Biochemist: The target is a LysR family transcriptional regulator from Actinomycetes, possibly just one domain of it. The binder is an antibody Fv, with heavy (HC) and light (LC) chains each numbered sequentially.

Target: MELQQLRYAVAIAEEQSFTRAAERCFVVQSALSRQIKSLEGELGVRLFARTSRKVEATPAGEAFVEQARLCLRAAERAKVAAAAAHGEIRGSLTIGVDC

Starting binder: VH: DVQLQESGPSLVKPSQTLSLTCSVTGDSITSKAWSWIRKFPGNRLEYMGYVSRSGSTLYNPSLKSRISITRDTSKNQYYLDLNSVTTEDTATYYCANYLLNYWGQGTLVTVSA VL: DIVLTQSPATLSVTPGNSVSLSCRASQSIETFLHWYQQKSHESPRLLIKAASQRMSGIPSRFSGSGSGTDFTLSINSVETEDFGMYFCQQSEDELFTFGGGTKLEIK

Here is the predicted structure of the unmutated complex.
């Protein structure tokens, strides 16, 4: 399971369209669809309904996307924490030293 | 640990409404989707439908005009209502989560005049 | 609806021997096929999800295989606690369906 697959799942849920999700993520729709199928196979459950022209999340999809958002936010917070630690080191140590 | 327990009448007369309750402990009812399944005499299982985390439902088309699945988040319970029952609705009724890895013990409901 | 056909309907086995149970789908369900055990007076127990993924706490003598339309549950060296009903279930479509079951009984 990869962070990019989580981004795709969240985009599909928000756009309710594989095509618009792919546009938002700067990939072709077939590549995004393959990654979602791979994710569904790994999880053993469909995340999105296949019989609707309007894409809808299944109950498993709704639960997954909620946790996927938290996971993606945690990844972004890790990047911010690293930048803040660098900034704190720079702010507290840089008066005589270039960090 | 999630636990589910069915409750309701064991005998219902034809043409009446079968009403069952599933009490959920160990989890909030709004955190998952929840299902009803029944097993007929002769060991045939039928998926009846679910209520999602948002409150939307999916029903088996064979039951669509007779079935209602609802929930009460303040009691942490969800419900099955099956209208206009016949003897063919005699079955053991189970509540379960959507992924069908947590099941209640089941309750036998007999429909008989 | 996706029809799941289980065979045989009844399988008689002496403890210690191995068996295979079949589930066939009316259309491809990829790997969205799950296996359940149900003993007398108990609720169903999920054994295998996604054709081959054994659930935590399930003995290693249980294994699943297959994809598409043909699936198998194998039980190596059957124990007396294994007797009961076995069901397959598909989740490829949101209207979940079950197979008719296989009764595993002592020979």
């Amino acid at each position: 399971m990869e962070l990019q697959q989580l981004r795709y799942a969240v985009a599909i849920a928000e756009e309710q369209s594989f095509t618009r999700a792919a546009e938002r993520c700067f990939v072709v729709q077939s590549a995004l669809s393959r990654q979602i199928k791979s994710l569904e196979g790994e999880l053993g459950v469909r995340l999105f309904a296949r019989t609707s022209r309007k894409v809808e999340a299944t109950p498993a999809g709704e639960a997954f996307v909620e946790q996927a958002r938290l996971c993606l936010r945690a990844a972004e917070r890790a990047k911010v924490a690293a930048a803040a630690a660098h900034g704190e080191i720079r702010g507290s140590l840089t008066i005589g030293v270039d960090c | 640990d999630v636990q589910l327990q069915e409750s309701g009448p064991s005998l219902v007369k034809p043409s009446q409404t079968l009403s069952l309750t599933c009490s959920v402990t160990g989890d909030s009812i709004t955190s998952k989707a929840w299902s009803w399944i029944r097993k007929f005499p002769g060991n045939r299982l039928e998926y009846m439908g679910y209520v999602s985390r948002s409150g939307s439902t999916l029903y088996n088309p064979s039951l669509k005009s007779r079935i209602s699945i609802t929930r009460d988040t303040s009691k942490n319970q969800y419900y099955l209502d099956l209208n206009s029952v016949t003897t063919e609705d005699t079955a053991t009724y189970y509540c379960a989560n959507y992924l069908l890895n947590y099941w209640g013990q089941g309750t036998l409901v007999t429909v008989s005049a | 609806d996706i029809v799941l056909t289980q065979s045989p309907a009844t399988l008689s086995v002496t403890p210690g021997n191995s068996v295979s149970l079949s589930c066939r789908a009316s259309q491809s369900i990829e790997t969205f096929l799950h296996w359940y055990q149900q003993k007398s007076h108990e609720s169903p127990r999920l054994l295998i999800k996604a054709a081959s993924q054994r659930m935590s706490g399930i003995p290693s003598r249980f294994s699943g295989s297959g994809s598409g339309t043909d699936f198998t549950l194998s039980i190596n060296s059957v124990e007396t606690e294994d007797f009961g009903m076995y069901f397959c279930q598909q989740s490829e479509d949101e209207l979940f369906t079950f197979g008719g079951g296989t009764k595993l009984e002592i020979k």

Where is the site?

Structural biologist: It spans two helical stretches of the target, around E40 to L43 and P59 to E66, plus loop residues G44, V45, R46 and T58. None of these binders has been made or assayed; structures and outcomes alike are computed.

Biochemist: Call the best design so far the incumbent. True or false: with HC R53W, the binder no longer binds as well as the starting incumbent.

Structural biologist: True, it is predicted to bind less well. This CDR-H2 arginine forms a salt bridge with target E66, rests against A63 and hydrogen-bonds to the E62 backbone. Tryptophan lies against E62 and hydrogen-bonds to it, and LC Q53 gains a bond to the target G41 backbone, but these apparently cannot replace the charge pair.

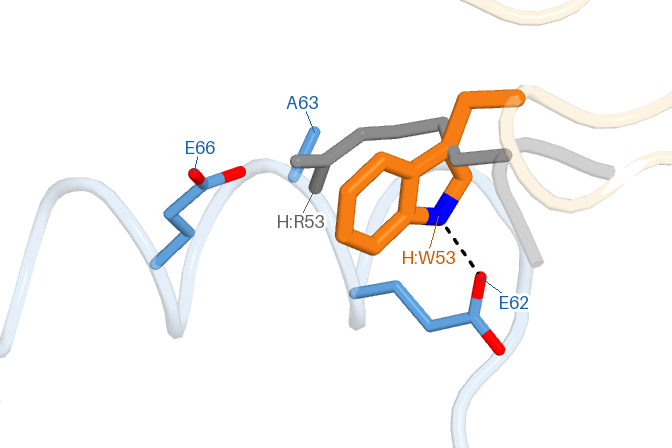
HC R53W beside target E62, A63 and E66, with the old side chain gray, the new one orange and target residues blue. Each close-up shows one of several predicted models, with close polar atoms joined by dashes; the text follows the consensus of the predictions, so the two can differ.

Biochemist: Does the HC R53Y variant bind more tightly or more loosely?

Structural biologist: More loosely, by prediction. Tyrosine leans on target E62 but offers no positive charge to E66. LC Q53 also loses its hydrogen bond to the target E42 backbone.

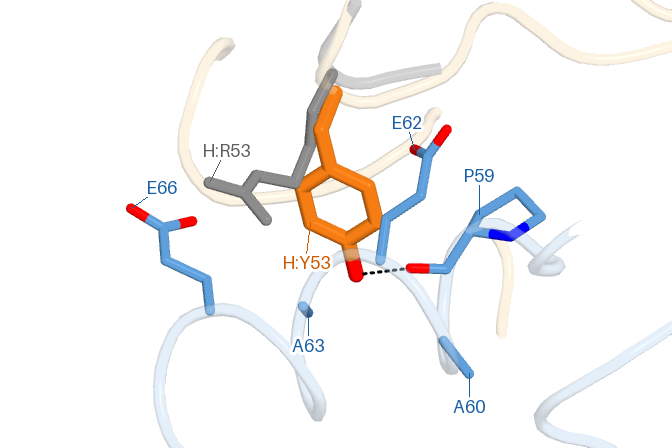
HC R53Y near target P59, E62, A63 and E66.

Biochemist: Would one anticipate LC E30D binding less well?

Structural biologist: No, better binding is expected, and it becomes the incumbent. Aspartate keeps this CDR-L1 position's salt bridge to target R46 with a side chain one carbon shorter, while LC A50 comes to rest on target G44. The loop may sit more snugly as a result.

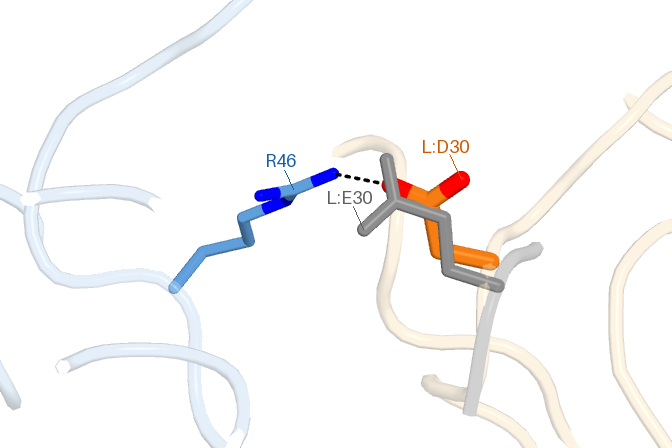
LC E30D with target R46.

Biochemist: True or false: HC Y98I makes a weaker binder.

Structural biologist: True, far weaker in the prediction. The CDR-H3 tyrosine lies against target P59, and aromatic rings make good partners for proline. The isoleucine variant has no reliable modelled placement, so its contacts cannot be described.

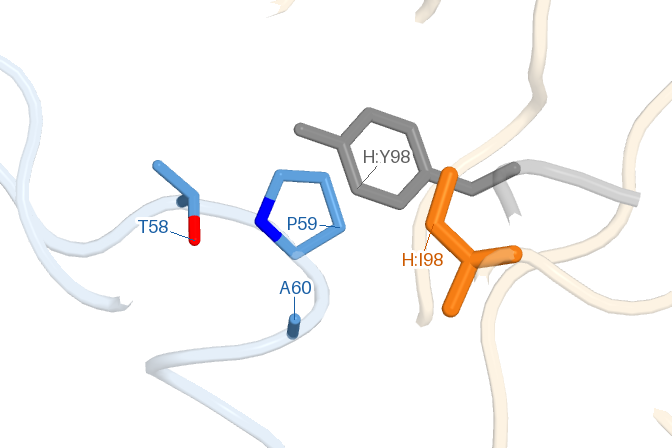
HC Y98I with target T58, P59 and A60.

Biochemist: Would HC R53N help or hurt?

Structural biologist: Hurt, as modelled. Short, neutral asparagine only grazes target P59 and E62, and a new contact between HC S52 and target P59 does not compensate. Like tryptophan and tyrosine, it gives up the bridge to target E66, which suggests that the bridge matters.

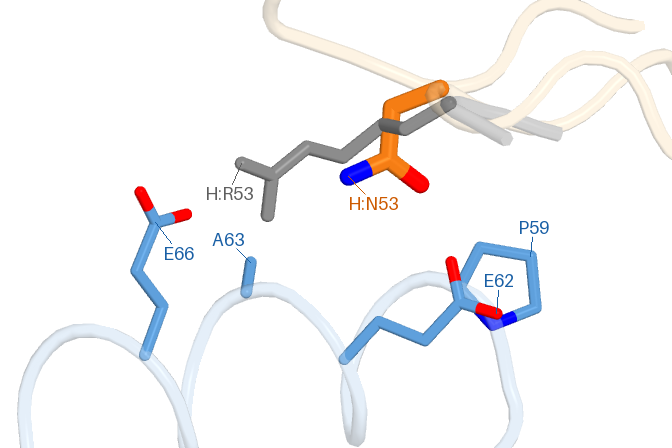
HC R53N among target P59, E62, A63 and E66.

Biochemist: Does HC Y98N bring stronger binding than the incumbent's?

Structural biologist: No, predicted binding weakens sharply. A small polar amide is probably a poor replacement for the ring covering target P59, though this complex is too uncertain to show new contacts.

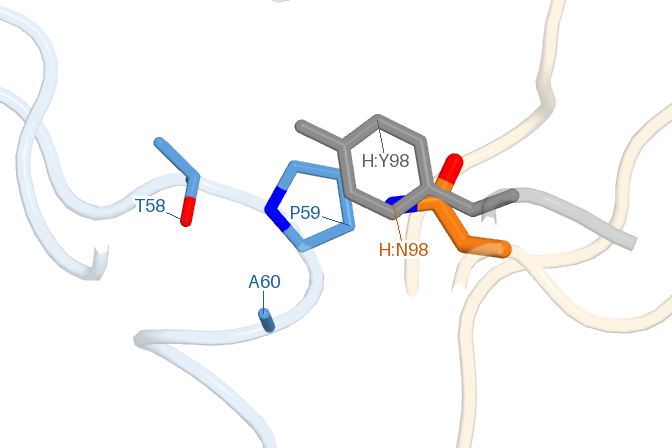
HC Y98N near target T58, P59 and A60.

Biochemist: True or false: with LC A50Y, the binder falls short of the incumbent.

Structural biologist: True, computed binding is much poorer. This CDR-L2 alanine sits against target G44, where the lack of a side chain allows close approach. Tyrosine may be too large for the gap, but there is no trustworthy bound arrangement to confirm that.

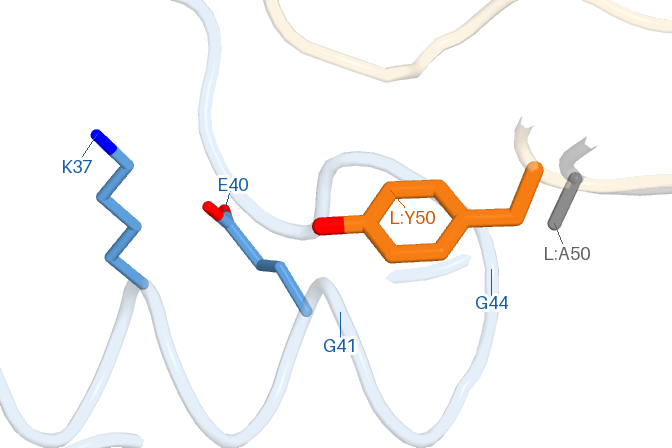
LC A50Y with target K37, E40, G41 and G44.

Biochemist: Is binding tighter or looser with LC E94G?

Structural biologist: Looser, the prediction says. The CDR-L3 glutamate rests against target T58, whereas glycine makes no lasting contact. The cost could be lost packing, a floppier loop, or both.

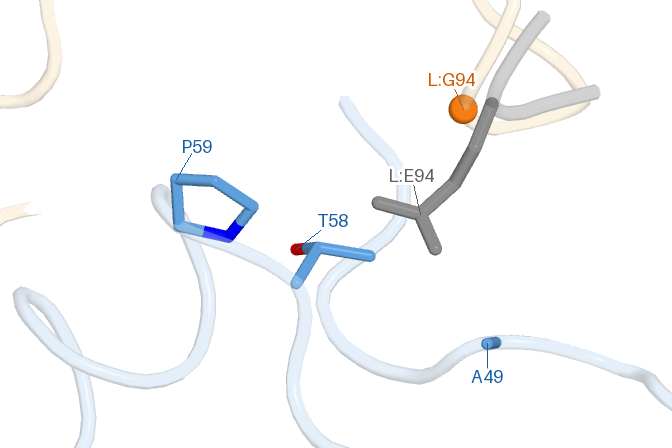
LC E94G near target A49, T58 and P59.

Biochemist: Would you expect LC S91N to bind less well than the incumbent?

Structural biologist: No, better binding is anticipated, so it is carried forward with LC D30. Serine in this CDR-L3 position only brushes target R46. The longer asparagine hydrogen-bonds to the target G44 backbone, a plausible source of the gain. Packing against that glycine also passes from LC A50 to LC H34.

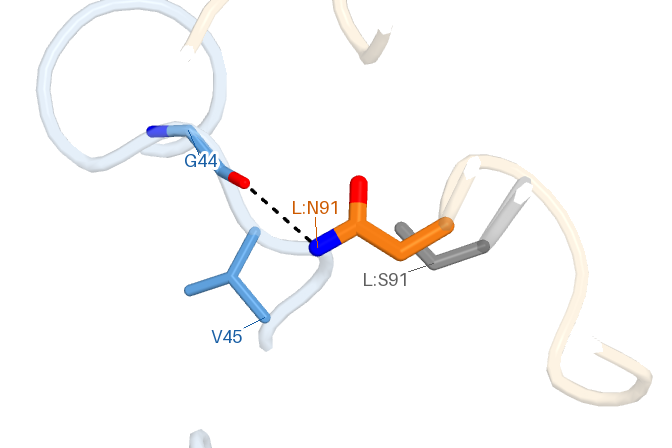
LC S91N beside target G44 and V45.

Biochemist: True or false: HC Y98S weakens the binder.

Structural biologist: True, and the predicted loss is large. In this incumbent the tyrosine covers both target P59 and A60. Serine only skims P59, probably leaving that nonpolar patch poorly buried.

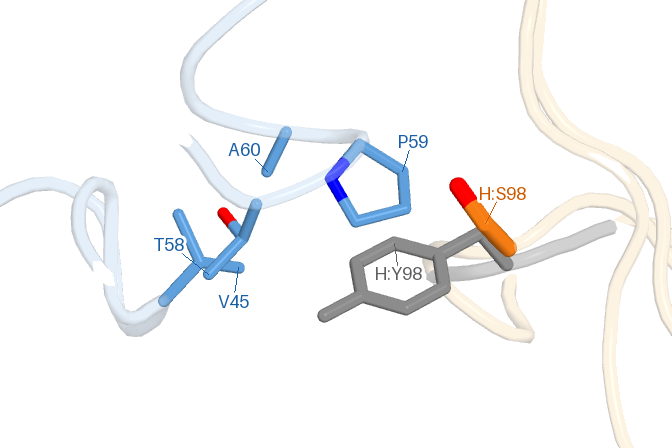
HC Y98S with target V45, T58, P59 and A60.

Biochemist: Would the substitution LC D30S help or hurt?

Structural biologist: Neither, really: predicted binding is about the same, and aspartate stays. Serine loses the salt bridge to target R46 and finds no stable contact in its place. That bridge seems dispensable here, perhaps because LC E92 also pairs with target R46.

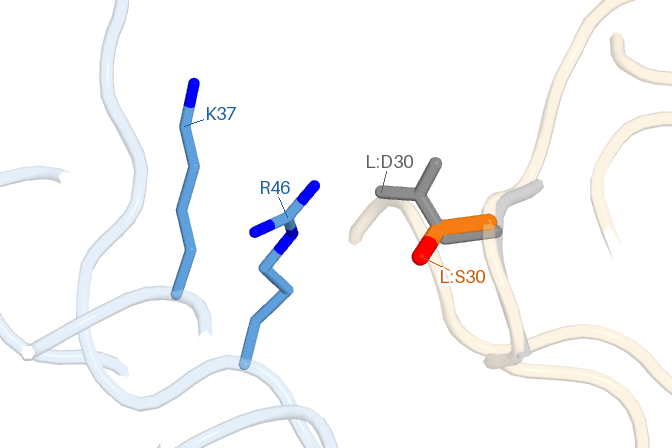
LC D30S with target K37 and R46.

Biochemist: Does LC F32L bring about stronger binding?

Structural biologist: Yes, stronger binding is predicted, and this variant becomes the incumbent. The CDR-L1 phenylalanine contacts target E40, G44, V45 and R46. Leucine keeps the loop contacts but no longer reaches E40, and HC R53 loses its bond to the target E62 backbone. Lost contacts alone don't explain a gain; a smaller hydrophobic group may fit the loop without crowding the acidic E40.

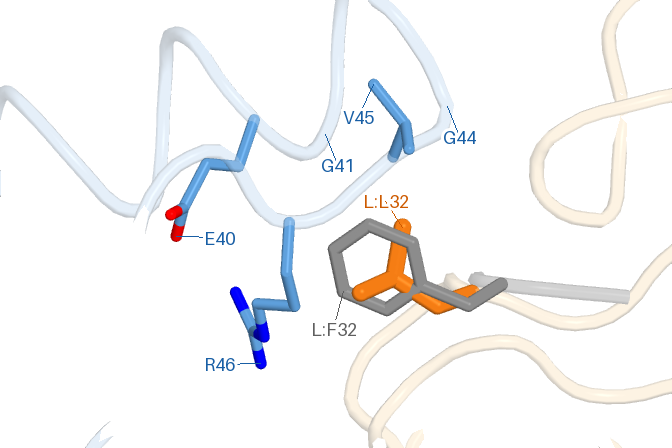
LC F32L beside target E40, G44, V45 and R46.

Biochemist: True or false: with HC Y98S on this new background, the binder no longer matches the incumbent.

Structural biologist: True, it is modelled to bind far less well. The tyrosine's hold on target P59 and A60 disappears, and serine makes no persistent contact. Neighbouring HC L99 also comes off target V45, so the ring may help position the rest of CDR-H3.

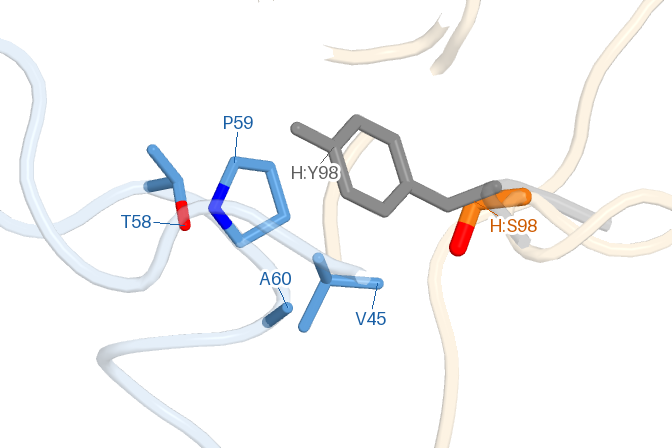
HC Y98S near target V45, T58, P59 and A60.

Biochemist: Does HC A33V bind more tightly or more loosely?

Structural biologist: Neither; it is expected to bind about as well, and alanine is kept. Both side chains meet target P59 from CDR-H1, and valine's extra bulk finds no new partner.

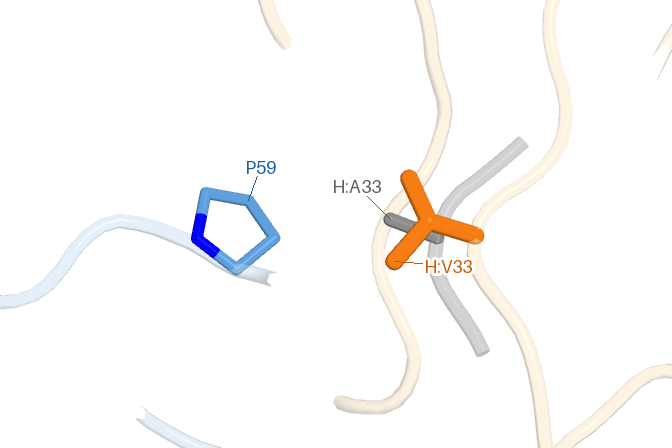
HC A33V with target P59.

Biochemist: Would one anticipate poorer binding from HC A33S?

Structural biologist: No, comparable binding is anticipated, and the incumbent stands. Serine has only a glancing contact with target P59 where alanine sits against it, but HC S52 now meets that proline, which may make up the difference.

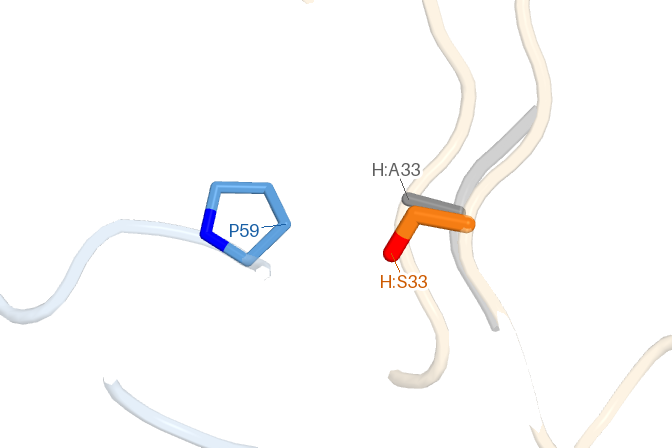
HC A33S beside target P59.

Biochemist: True or false: LC L32Y makes a weaker binder.

Structural biologist: True, much weaker as computed. Tyrosine keeps leucine's contacts with target G44, V45 and R46 and adds E40, while HC R53 regains its bond to the target E62 backbone. The contacts resemble phenylalanine's, so they don't explain the size of the drop. Either ring may crowd E40, and tyrosine's hydroxyl may also be costly to bury.

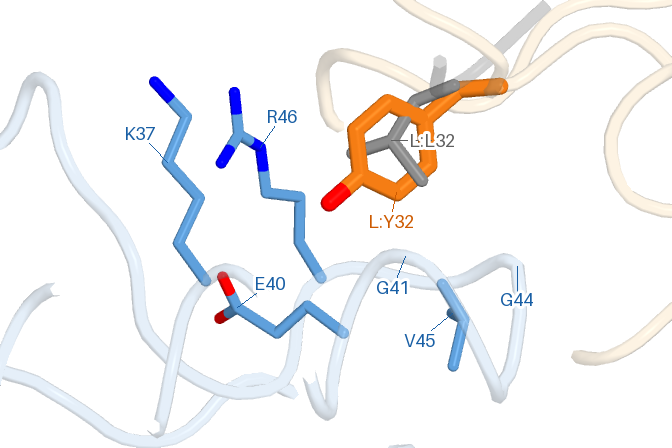
LC L32Y among target E40, G44, V45 and R46.

Biochemist: Would HC Y98N help or hurt the present incumbent?

Structural biologist: Hurt badly, according to the prediction. Asparagine hardly reaches target P59, where tyrosine covers both P59 and A60, and HC L99 again loses target V45. HC R53 recovers its bond to the target E62 backbone, apparently a poor trade for the nonpolar packing.

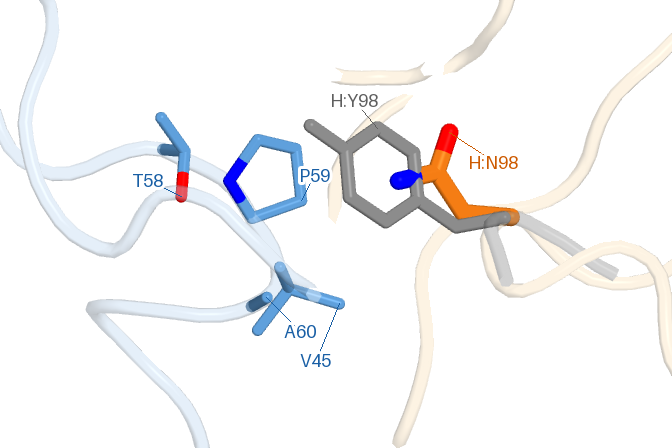
HC Y98N with target V45, T58, P59 and A60.

Biochemist: Which design is best overall?

Structural biologist: The one carrying LC E30D, S91N and F32L, with the HC unchanged. It is predicted to bind far better than the start, and its interface is modelled with confidence.

Final binder: VH: DVQLQESGPSLVKPSQTLSLTCSVTGDSITSKAWSWIRKFPGNRLEYMGYVSRSGSTLYNPSLKSRISITRDTSKNQYYLDLNSVTTEDTATYYCANYLLNYWGQGTLVTVSA VL: DIVLTQSPATLSVTPGNSVSLSCRASQSIDTLLHWYQQKSHESPRLLIKAASQRMSGIPSRFSGSGSGTDFTLSINSVETEDFGMYFCQQNEDELFTFGGGTKLEIK

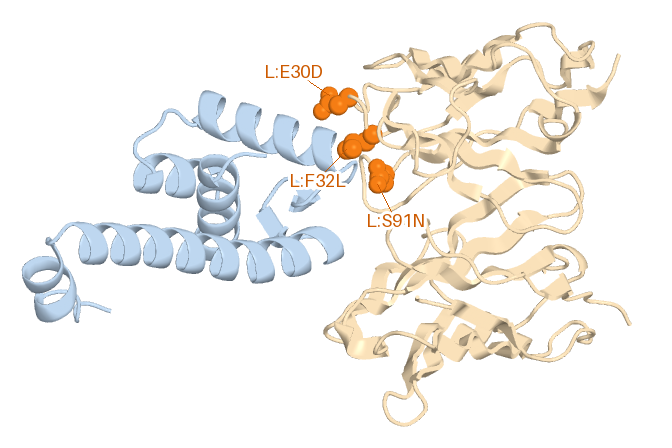
The whole final complex, with the target pale blue, the binder pale orange and the side chains from LC E30D, F32L and S91N as orange spheres.

Biochemist: What does this target want from a binder?

Structural biologist: On the HC side, the predictions favor tyrosine at 98 over target P59 and A60, and arginine at 53 paired with target E66. HC Y50 on target P59 and HC L99 on target V45 accompany them, though neither is varied. HC 33 accepts alanine, valine or serine.

On the LC side, they favor a close fit to the target loop from G44 to R46: leucine at 32, asparagine at 91 to bond with the backbone, and alanine over tyrosine at 50. LC E94 is worth keeping against target T58. At LC 30, aspartate beats glutamate but serine does about as well as aspartate, so shortness may matter more than charge while LC E92 pairs with target R46.

They disfavor isoleucine or small polar residues at HC 98, neutral replacements at HC 53, glycine at LC 94, and aromatic bulk at LC 32 or 50. Around this target loop, fit appears to count for more than added contact.